Client: The target is DNA-directed RNA polymerase from an Altiarchaeales archaeon, possibly a single domain: MEFEFLEKKKGVVEVKFDEKEVAVALSKLLQDSGVDAYWYEPHPLYKDVRLHVEGDDAMADLKKAVTGLDKTWKQFSKELSAKLK

The starting nanobody, numbered sequentially like the target, is: QVQLVESGGSLVQPGGSLRLSCAASGRTSRTKIVGWFRQAPGKEREFVAAIRAESGSTNYADSAKGRFTLSRDNTKNTVYLQMNSLKPDDTAVYYCAALLGSPDYYDEVYFFYWGQGTQVTVSS

Predicted structure:
Amino acid sequence: MEFEFLEKKKGVVEVKFDEKEVAVALSKLLQDSGVDAYWYEPHPLYKDVRLHVEGDDAMADLKKAVTGLDKTWKQFSKELSAKLK
Amino acid sequence: QVQLVESGGSLVQPGGSLRLSCAASGRTSRTKIVGWFRQAPGKEREFVAAIRAESGSTNYADSAKGRFTLSRDNTKNTVYLQMNSLKPDDTAVYYCAALLGSPDYYDEVYFFYWGQGTQVTVSS
């Protein structure tokens, strides 16, 4: 997975990803947490998926969402490992 | 930007009662849900109870139902957790948390603002 910050301002962060799944998951978590966020594909045939976040501190919100997604994945992995052994 | 401060944690005997308080300050108008979580030593933090700011509707974890009651005082931006019939298994640090959205269920990952925690110890 690769990513690039297209915008990093107080109140606005936009990130380009080469994979759709991460942008969609982060967008959903942010929206459920009450943050104005969305994902989009400017050119669907290219590996260019973008996450847009707005708010008082968009970067802090993005960091919290990334931490939450990572924790969710680690919990899932722990449960799978326990069941496979 | 929301700051949360818990208070009221104490040592109590089994069967006893405590009331915890969570005072909110800062930009509280965007907070849609205030919740309580707890973490016992060596365990993961778990959901206890939550209250919706607009409706006053409450939800409780199975371990809390019938024993714990959430209420609020909107004039003080304070949420209260009344804990009755306390058991040794209720020993934990209790955290207040704020959620600015309205998801279908209360996973801790959605709560972006947390207090420092208050210790509750139930000892025989």

All structures and binding outcomes here are computed, not measured.

The first design is F112E. Binder F112, in CDR3, rests against target L29, S33, V35, D61, K64 and A65. Does this variant lose affinity?

Consultant: Yes, predicted affinity is lost, and no reliable pose emerges. A charged glutamate probably suits that partly nonpolar patch poorly. The starting nanobody remains the baseline.

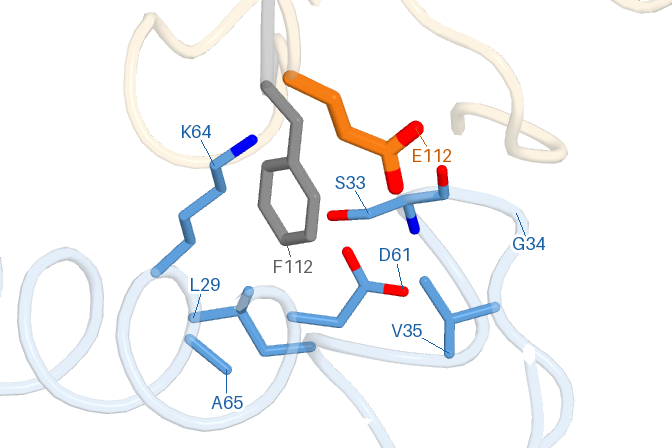
F112E is overlaid on the earlier pose near target L29, V35 and K64, with the old side chain gray, the new one orange and target residues blue. Only one of the repeated predictions is pictured each time, with dashes for its possible hydrogen bonds; only those that persist from model to model count as bonds in the text.

Client: Binder G101 forms a backbone-to-backbone hydrogen bond with target S33. Suppose G101D/F112Q were introduced. What would happen to binding?

Consultant: It is predicted to weaken, with the binder's placement uncertain. Aspartate may restrict the backbone, and glutamine lacks the ring's packing surface, so either could be responsible.

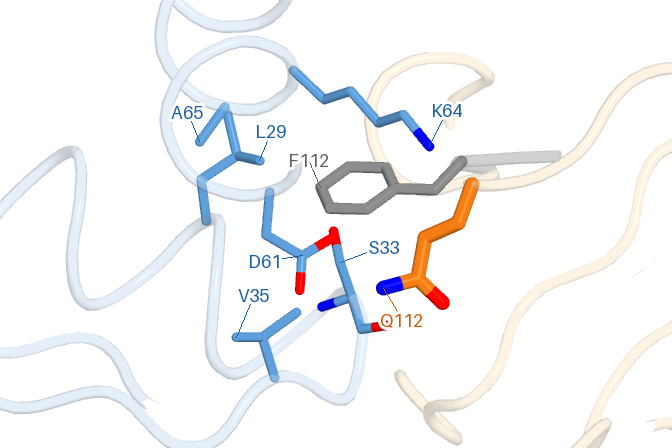
F112Q is overlaid on the earlier pose near target L29, V35 and K64.

Client: Binder L99, in CDR3, leans on target S33. True or false: L99F binds less tightly than the baseline.

Consultant: True, it is predicted to bind less tightly. There is no dependable pose, but the rigid ring may be too bulky here.

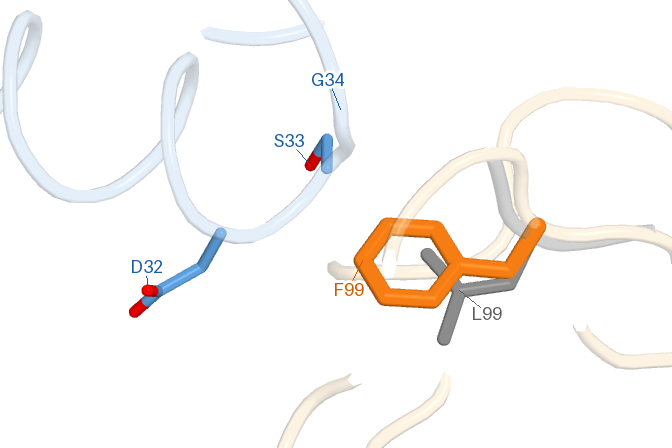
L99F is overlaid on the earlier pose beside target D32, S33 and G34.

Client: Binder L100 only grazes target S33 and G34. With L100Q, does the binder become less sticky?

Consultant: Yes, less sticky in the prediction, with no clear pose. Such faint contacts don't explain the loss; perhaps leucine helps shape CDR3.

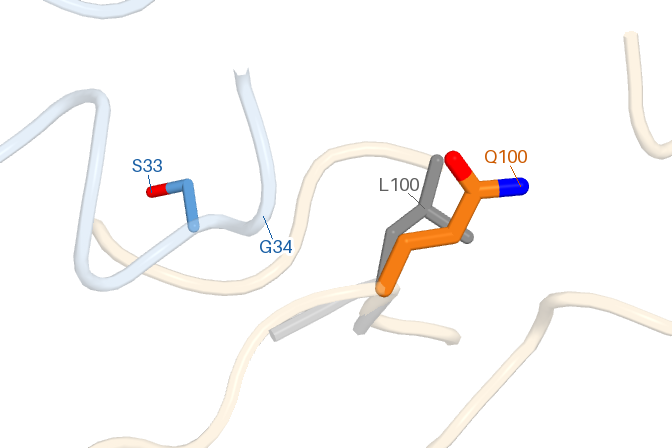
L100Q is overlaid on the earlier pose beside target S33 and G34.

Client: L99D/F112Y changes two binder residues that touch target S33. Tell me whether it gains or loses affinity.

Consultant: It loses predicted affinity, and the pose is unresolved. Aspartate could be repelled by target D32, or the added hydroxyl could crowd the F112 site.

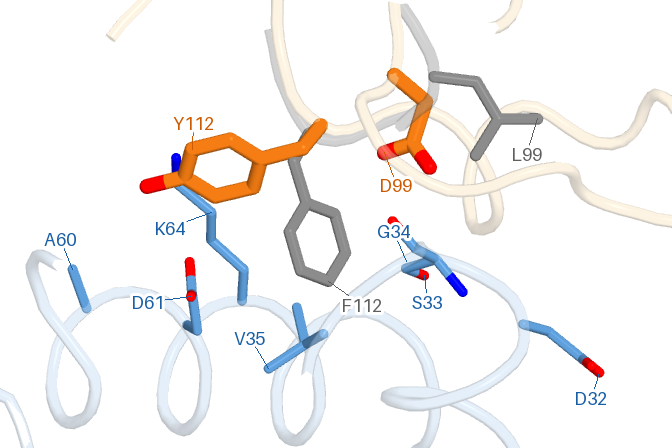
L99D/F112Y is overlaid on the earlier pose near target D32, S33, D61 and K64.

Client: Binder A53, in CDR2, has no lasting target contact. Y110, in CDR3, lies against target L29 and D32, and its backbone hydrogen-bonds to S33. Does A53V/Y110F lose affinity?

Consultant: No, it gains a great deal of predicted affinity and becomes the baseline. F110 keeps the same contacts and V53 still has no steady ones, so contacts don't explain the gain. Shedding the hydroxyl may make burial easier, but neither edit can be credited alone.

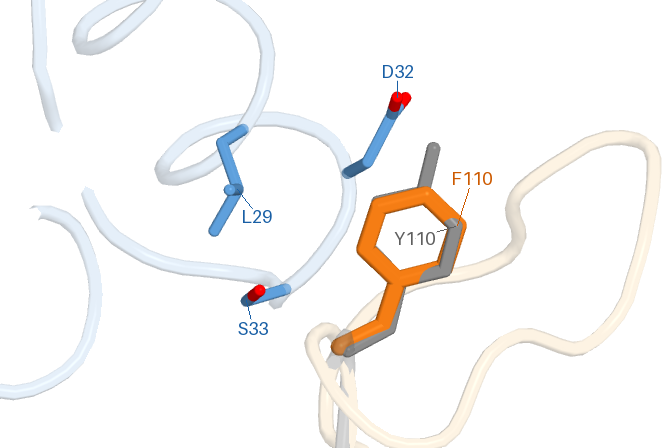
Y110F is shown with target L29, D32 and S33.

Client: Binder V109 sits against target G68 and K71, while Y113 brushes D61 and K64. What would V109P/Y113D do to binding?

Consultant: It is expected to weaken sharply, with no trustworthy pose. Proline may distort CDR3, or aspartate may be repelled by target D61.

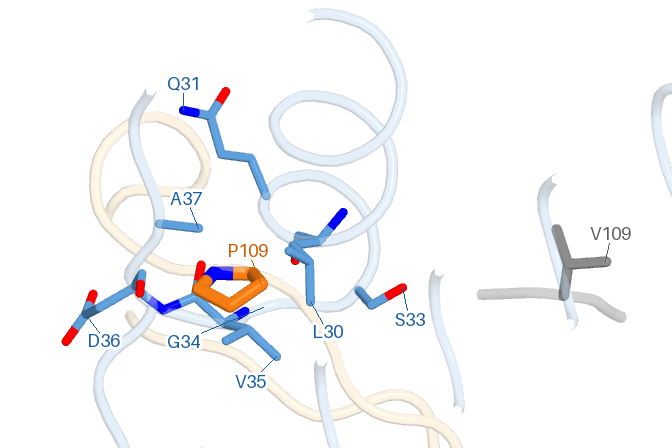
V109P is overlaid on the earlier pose, with target L30, S33 and V35 among the residues drawn.

Client: Binder E108 forms a salt bridge with target K71. True or false: E108T binds less tightly than the baseline.

Consultant: True, much less tightly by prediction, and its placement is uncertain. Threonine cannot supply the negative charge, which plausibly matters beside that lysine.

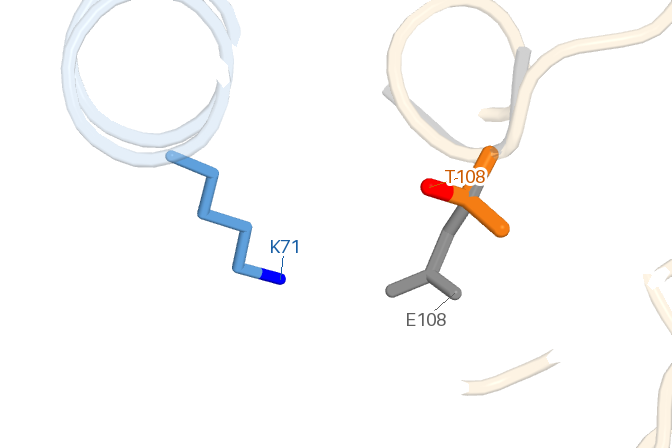
E108T is shown with target K71.

Client: Binder F110 touches target L29 and D32. With F110V, does the binder become less sticky?

Consultant: No, it is predicted to become stickier, and F110V joins A53V in the baseline. V110 keeps the backbone hydrogen bond to target S33 and now nestles against that residue. Binder Y105 also gains packing and a hydrogen bond with target D32, so the smaller side chain may let the loop settle differently.

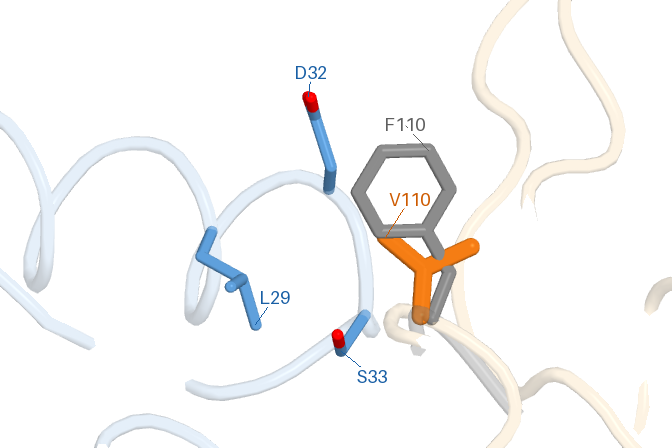
F110V is shown with target L29, D32 and S33.

Client: Binder R30, in CDR1, hydrogen-bonds to the backbone of target G34, and L99 still meets S33. Does R30L/L99Y gain or lose affinity?

Consultant: It loses a lot of predicted affinity and has no convincing pose. Leucine cannot make arginine's hydrogen bond, and tyrosine may be too large, as L99F suggests. Their effects can't be separated.

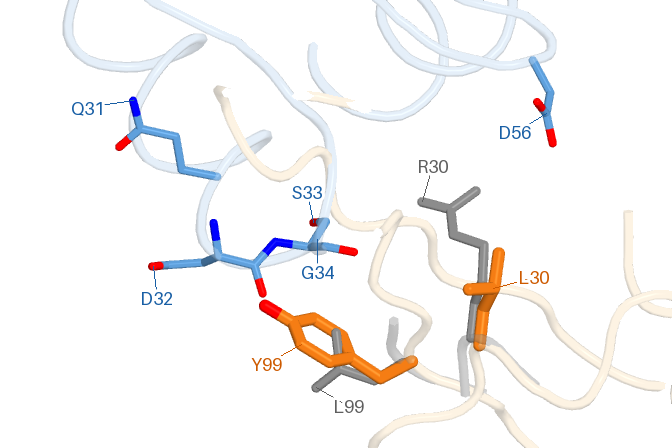
R30L/L99Y is overlaid on the earlier pose near target S33, G34 and D56.

Client: Binder Y105 has that packing and hydrogen bond with target D32. Does Y105S lose affinity?

Consultant: Yes, computed affinity falls. S105 has no steady target contact, and binder V110 shifts its packing from target S33 to D32. Serine retains a hydroxyl but is probably too short to reach.

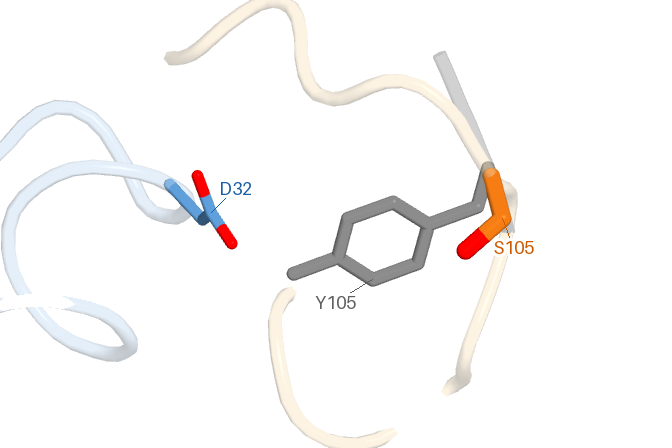
Y105S is shown with target D32.

Client: Suppose V109L were introduced, replacing the valine against target G68 and K71. What would happen?

Consultant: Binding is predicted to weaken. L109 touches target L29 instead, and binder E44 picks up target Q75, but V110 no longer packs against S33, nor F112 against L29. The longer side chain seems to nudge its neighbours out of place.

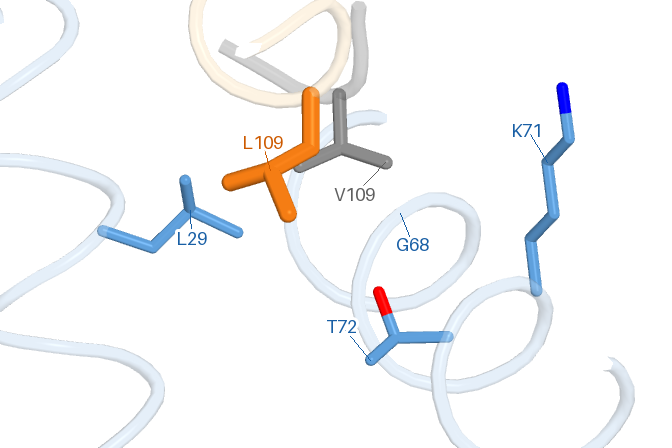
V109L is shown with target L29, G68, K71 and T72.

Client: Back to binder L100, which just skims target S33 and G34. True or false: L100P binds less tightly than the baseline.

Consultant: True, modelled binding is far weaker, without a settled pose. Proline constrains the backbone and may disturb binder L99 and G101, which both engage target S33. Like L100Q, this suggests leucine supports the loop's shape.

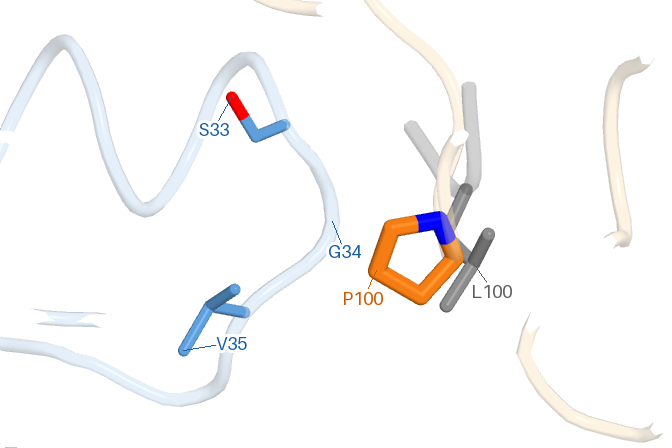
L100P is shown with target S33, G34 and V35.

Client: In this baseline, binder F112 contacts target L29, L30, S33, V35, D61, K64 and A65. Does F112M make the binder less sticky?

Consultant: Yes, far less sticky in the prediction. M112 keeps target S33, D61 and K64, including its backbone hydrogen bond to K64, but loses L29, L30, V35 and A65. Those are the nonpolar partners, so a flexible hydrophobic chain apparently cannot fill the site as the broad ring does.

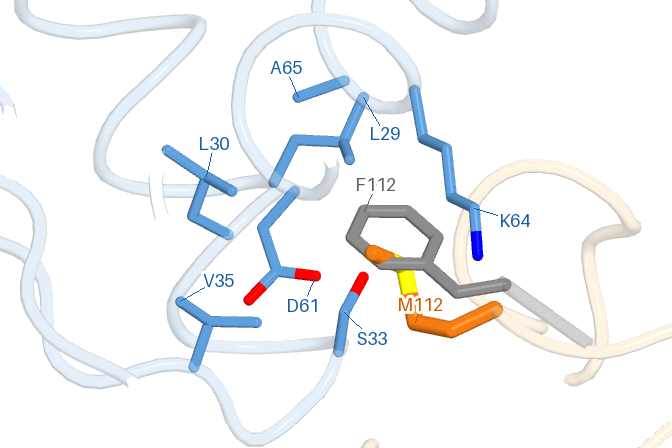
F112M is shown with target L29, L30, V35, K64 and A65.

Client: Binder P103 rests on target D32, and F112 fills the site you just described. Tell me whether P103F/F112Q gains or loses affinity.

Consultant: Predicted affinity drops steeply, and the pose is unreliable. Glutamine probably gives up nonpolar packing, while removing proline may loosen the loop. This design can't tell us which matters more.

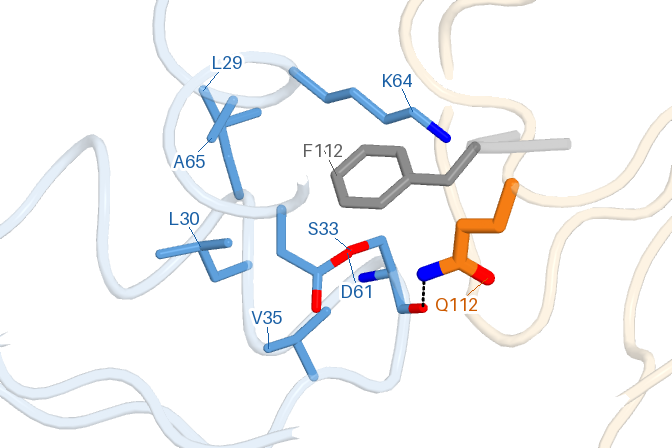
F112Q is shown with target L29, L30, V35, K64 and A65.

Client: Does P103T alone, at that contact with target D32, lose affinity?

Consultant: Yes, a large loss is predicted, with no clear placement. Proline's ring may both supply the contact and hold CDR3 in a useful bend.

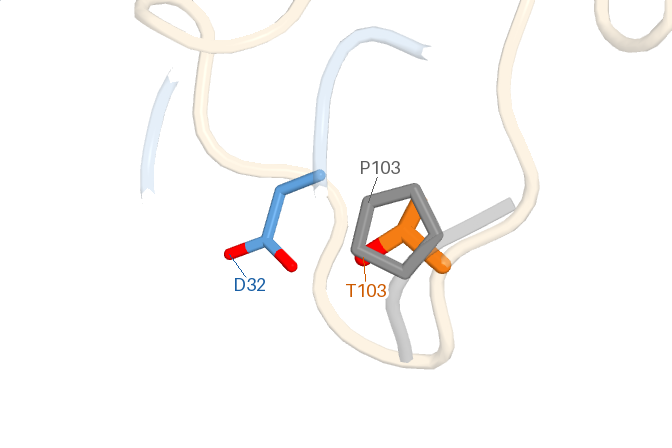
P103T is shown with target D32.

Client: Binder V110 meets target S33 through packing and a backbone hydrogen bond. Suppose V110M were introduced. How would binding respond?

Consultant: It is expected to weaken. M110 keeps the hydrogen bond but packs against target D32. Binder Y105 loses its hold on D32, and F112 loses target L29. Like phenylalanine, methionine may take up room that Y105 needs.

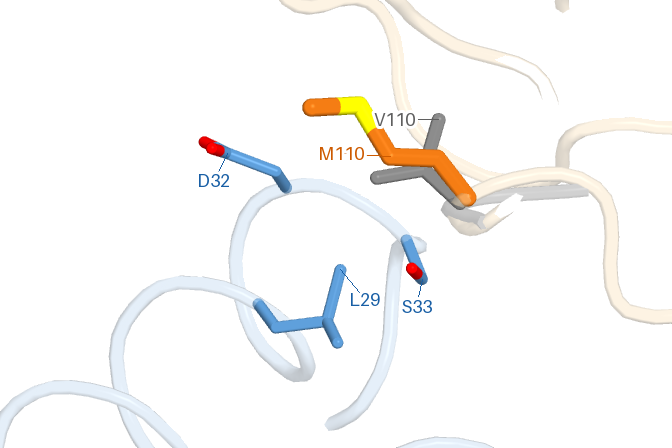
V110M is shown with target L29, D32 and S33.

Client: V110T/Y113W changes that same valine and the binder tyrosine that lightly touches target D61 and K64. True or false: it binds less tightly than the baseline.

Consultant: True, predicted binding is much weaker, and no firm pose results. Threonine adds polarity to valine's shape, and tryptophan adds bulk; either might cause the loss.

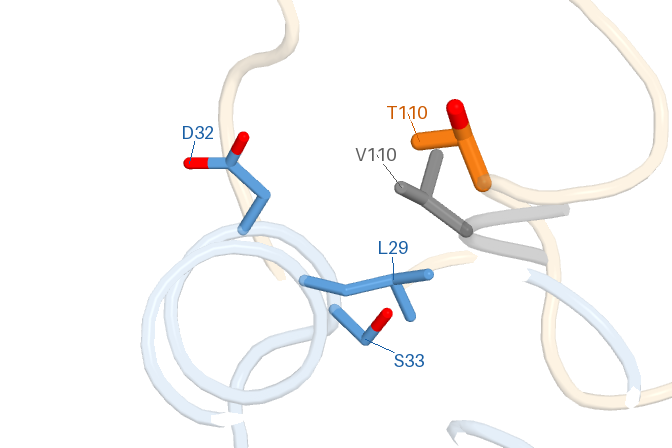
V110T is overlaid on the earlier pose near target L29, D32 and S33.

Client: P103N/Y113N replaces the proline on target D32 and the tyrosine near D61 and K64. Does the binder become less sticky?

Consultant: Yes, it is predicted to be far less sticky, with its position unresolved. That fits the idea that proline shapes the loop, though Y113N may contribute.

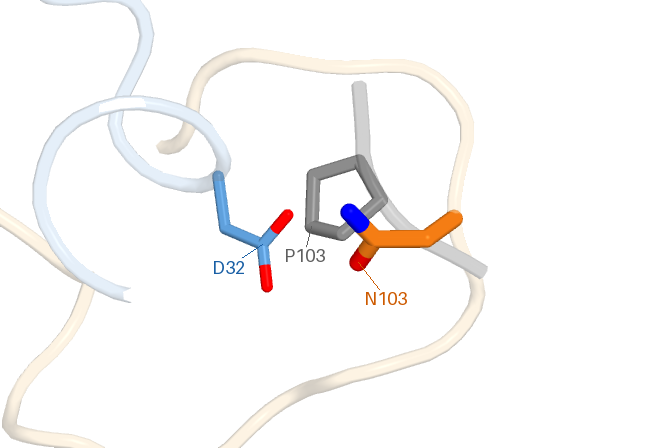
P103N is overlaid on the earlier pose beside target D32.

Client: Which design is best overall?

Consultant: The one carrying A53V/Y110V relative to the start, with far better predicted binding: QVQLVESGGSLVQPGGSLRLSCAASGRTSRTKIVGWFRQAPGKEREFVAAIRVESGSTNYADSAKGRFTLSRDNTKNTVYLQMNSLKPDDTAVYYCAALLGSPDYYDEVVFFYWGQGTQVTVSS

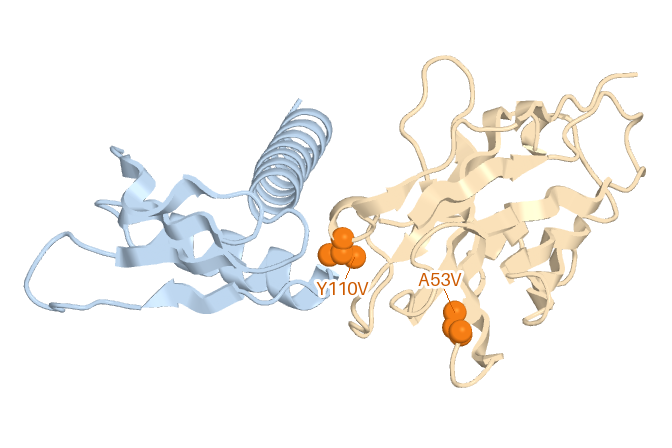
The final complex shows the target in pale blue and the binder in pale orange, with the A53V/Y110V side chains as orange spheres.

Client: What does this target want from a binder?

Consultant: The predictions favor a CDR3 fitted closely around target D32 and S33, with phenylalanine at binder position 112 reaching the nonpolar patch of target L29, L30, V35 and A65. They favor compact valines at binder 109 and 110, proline at 103 and tyrosine at 105 against target D32, and leucines at 99 and 100. Backbone hydrogen bonds tie binder G101 and V110 to target S33, and F112 to K64.

Around that core, binder R27 and framework E44 form salt bridges with target D56 and K78 respectively, and R30 hydrogen-bonds to target G34. Keeping binder E108 is also favored, although its salt bridge is not among the final design's contacts. The separate roles of binder V53 and Y113 remain unknown.

The predictions argue against replacing F112 or P103, putting proline or glutamine at 100, shortening Y105 to serine, and adding bulk at 99, 109 or 110.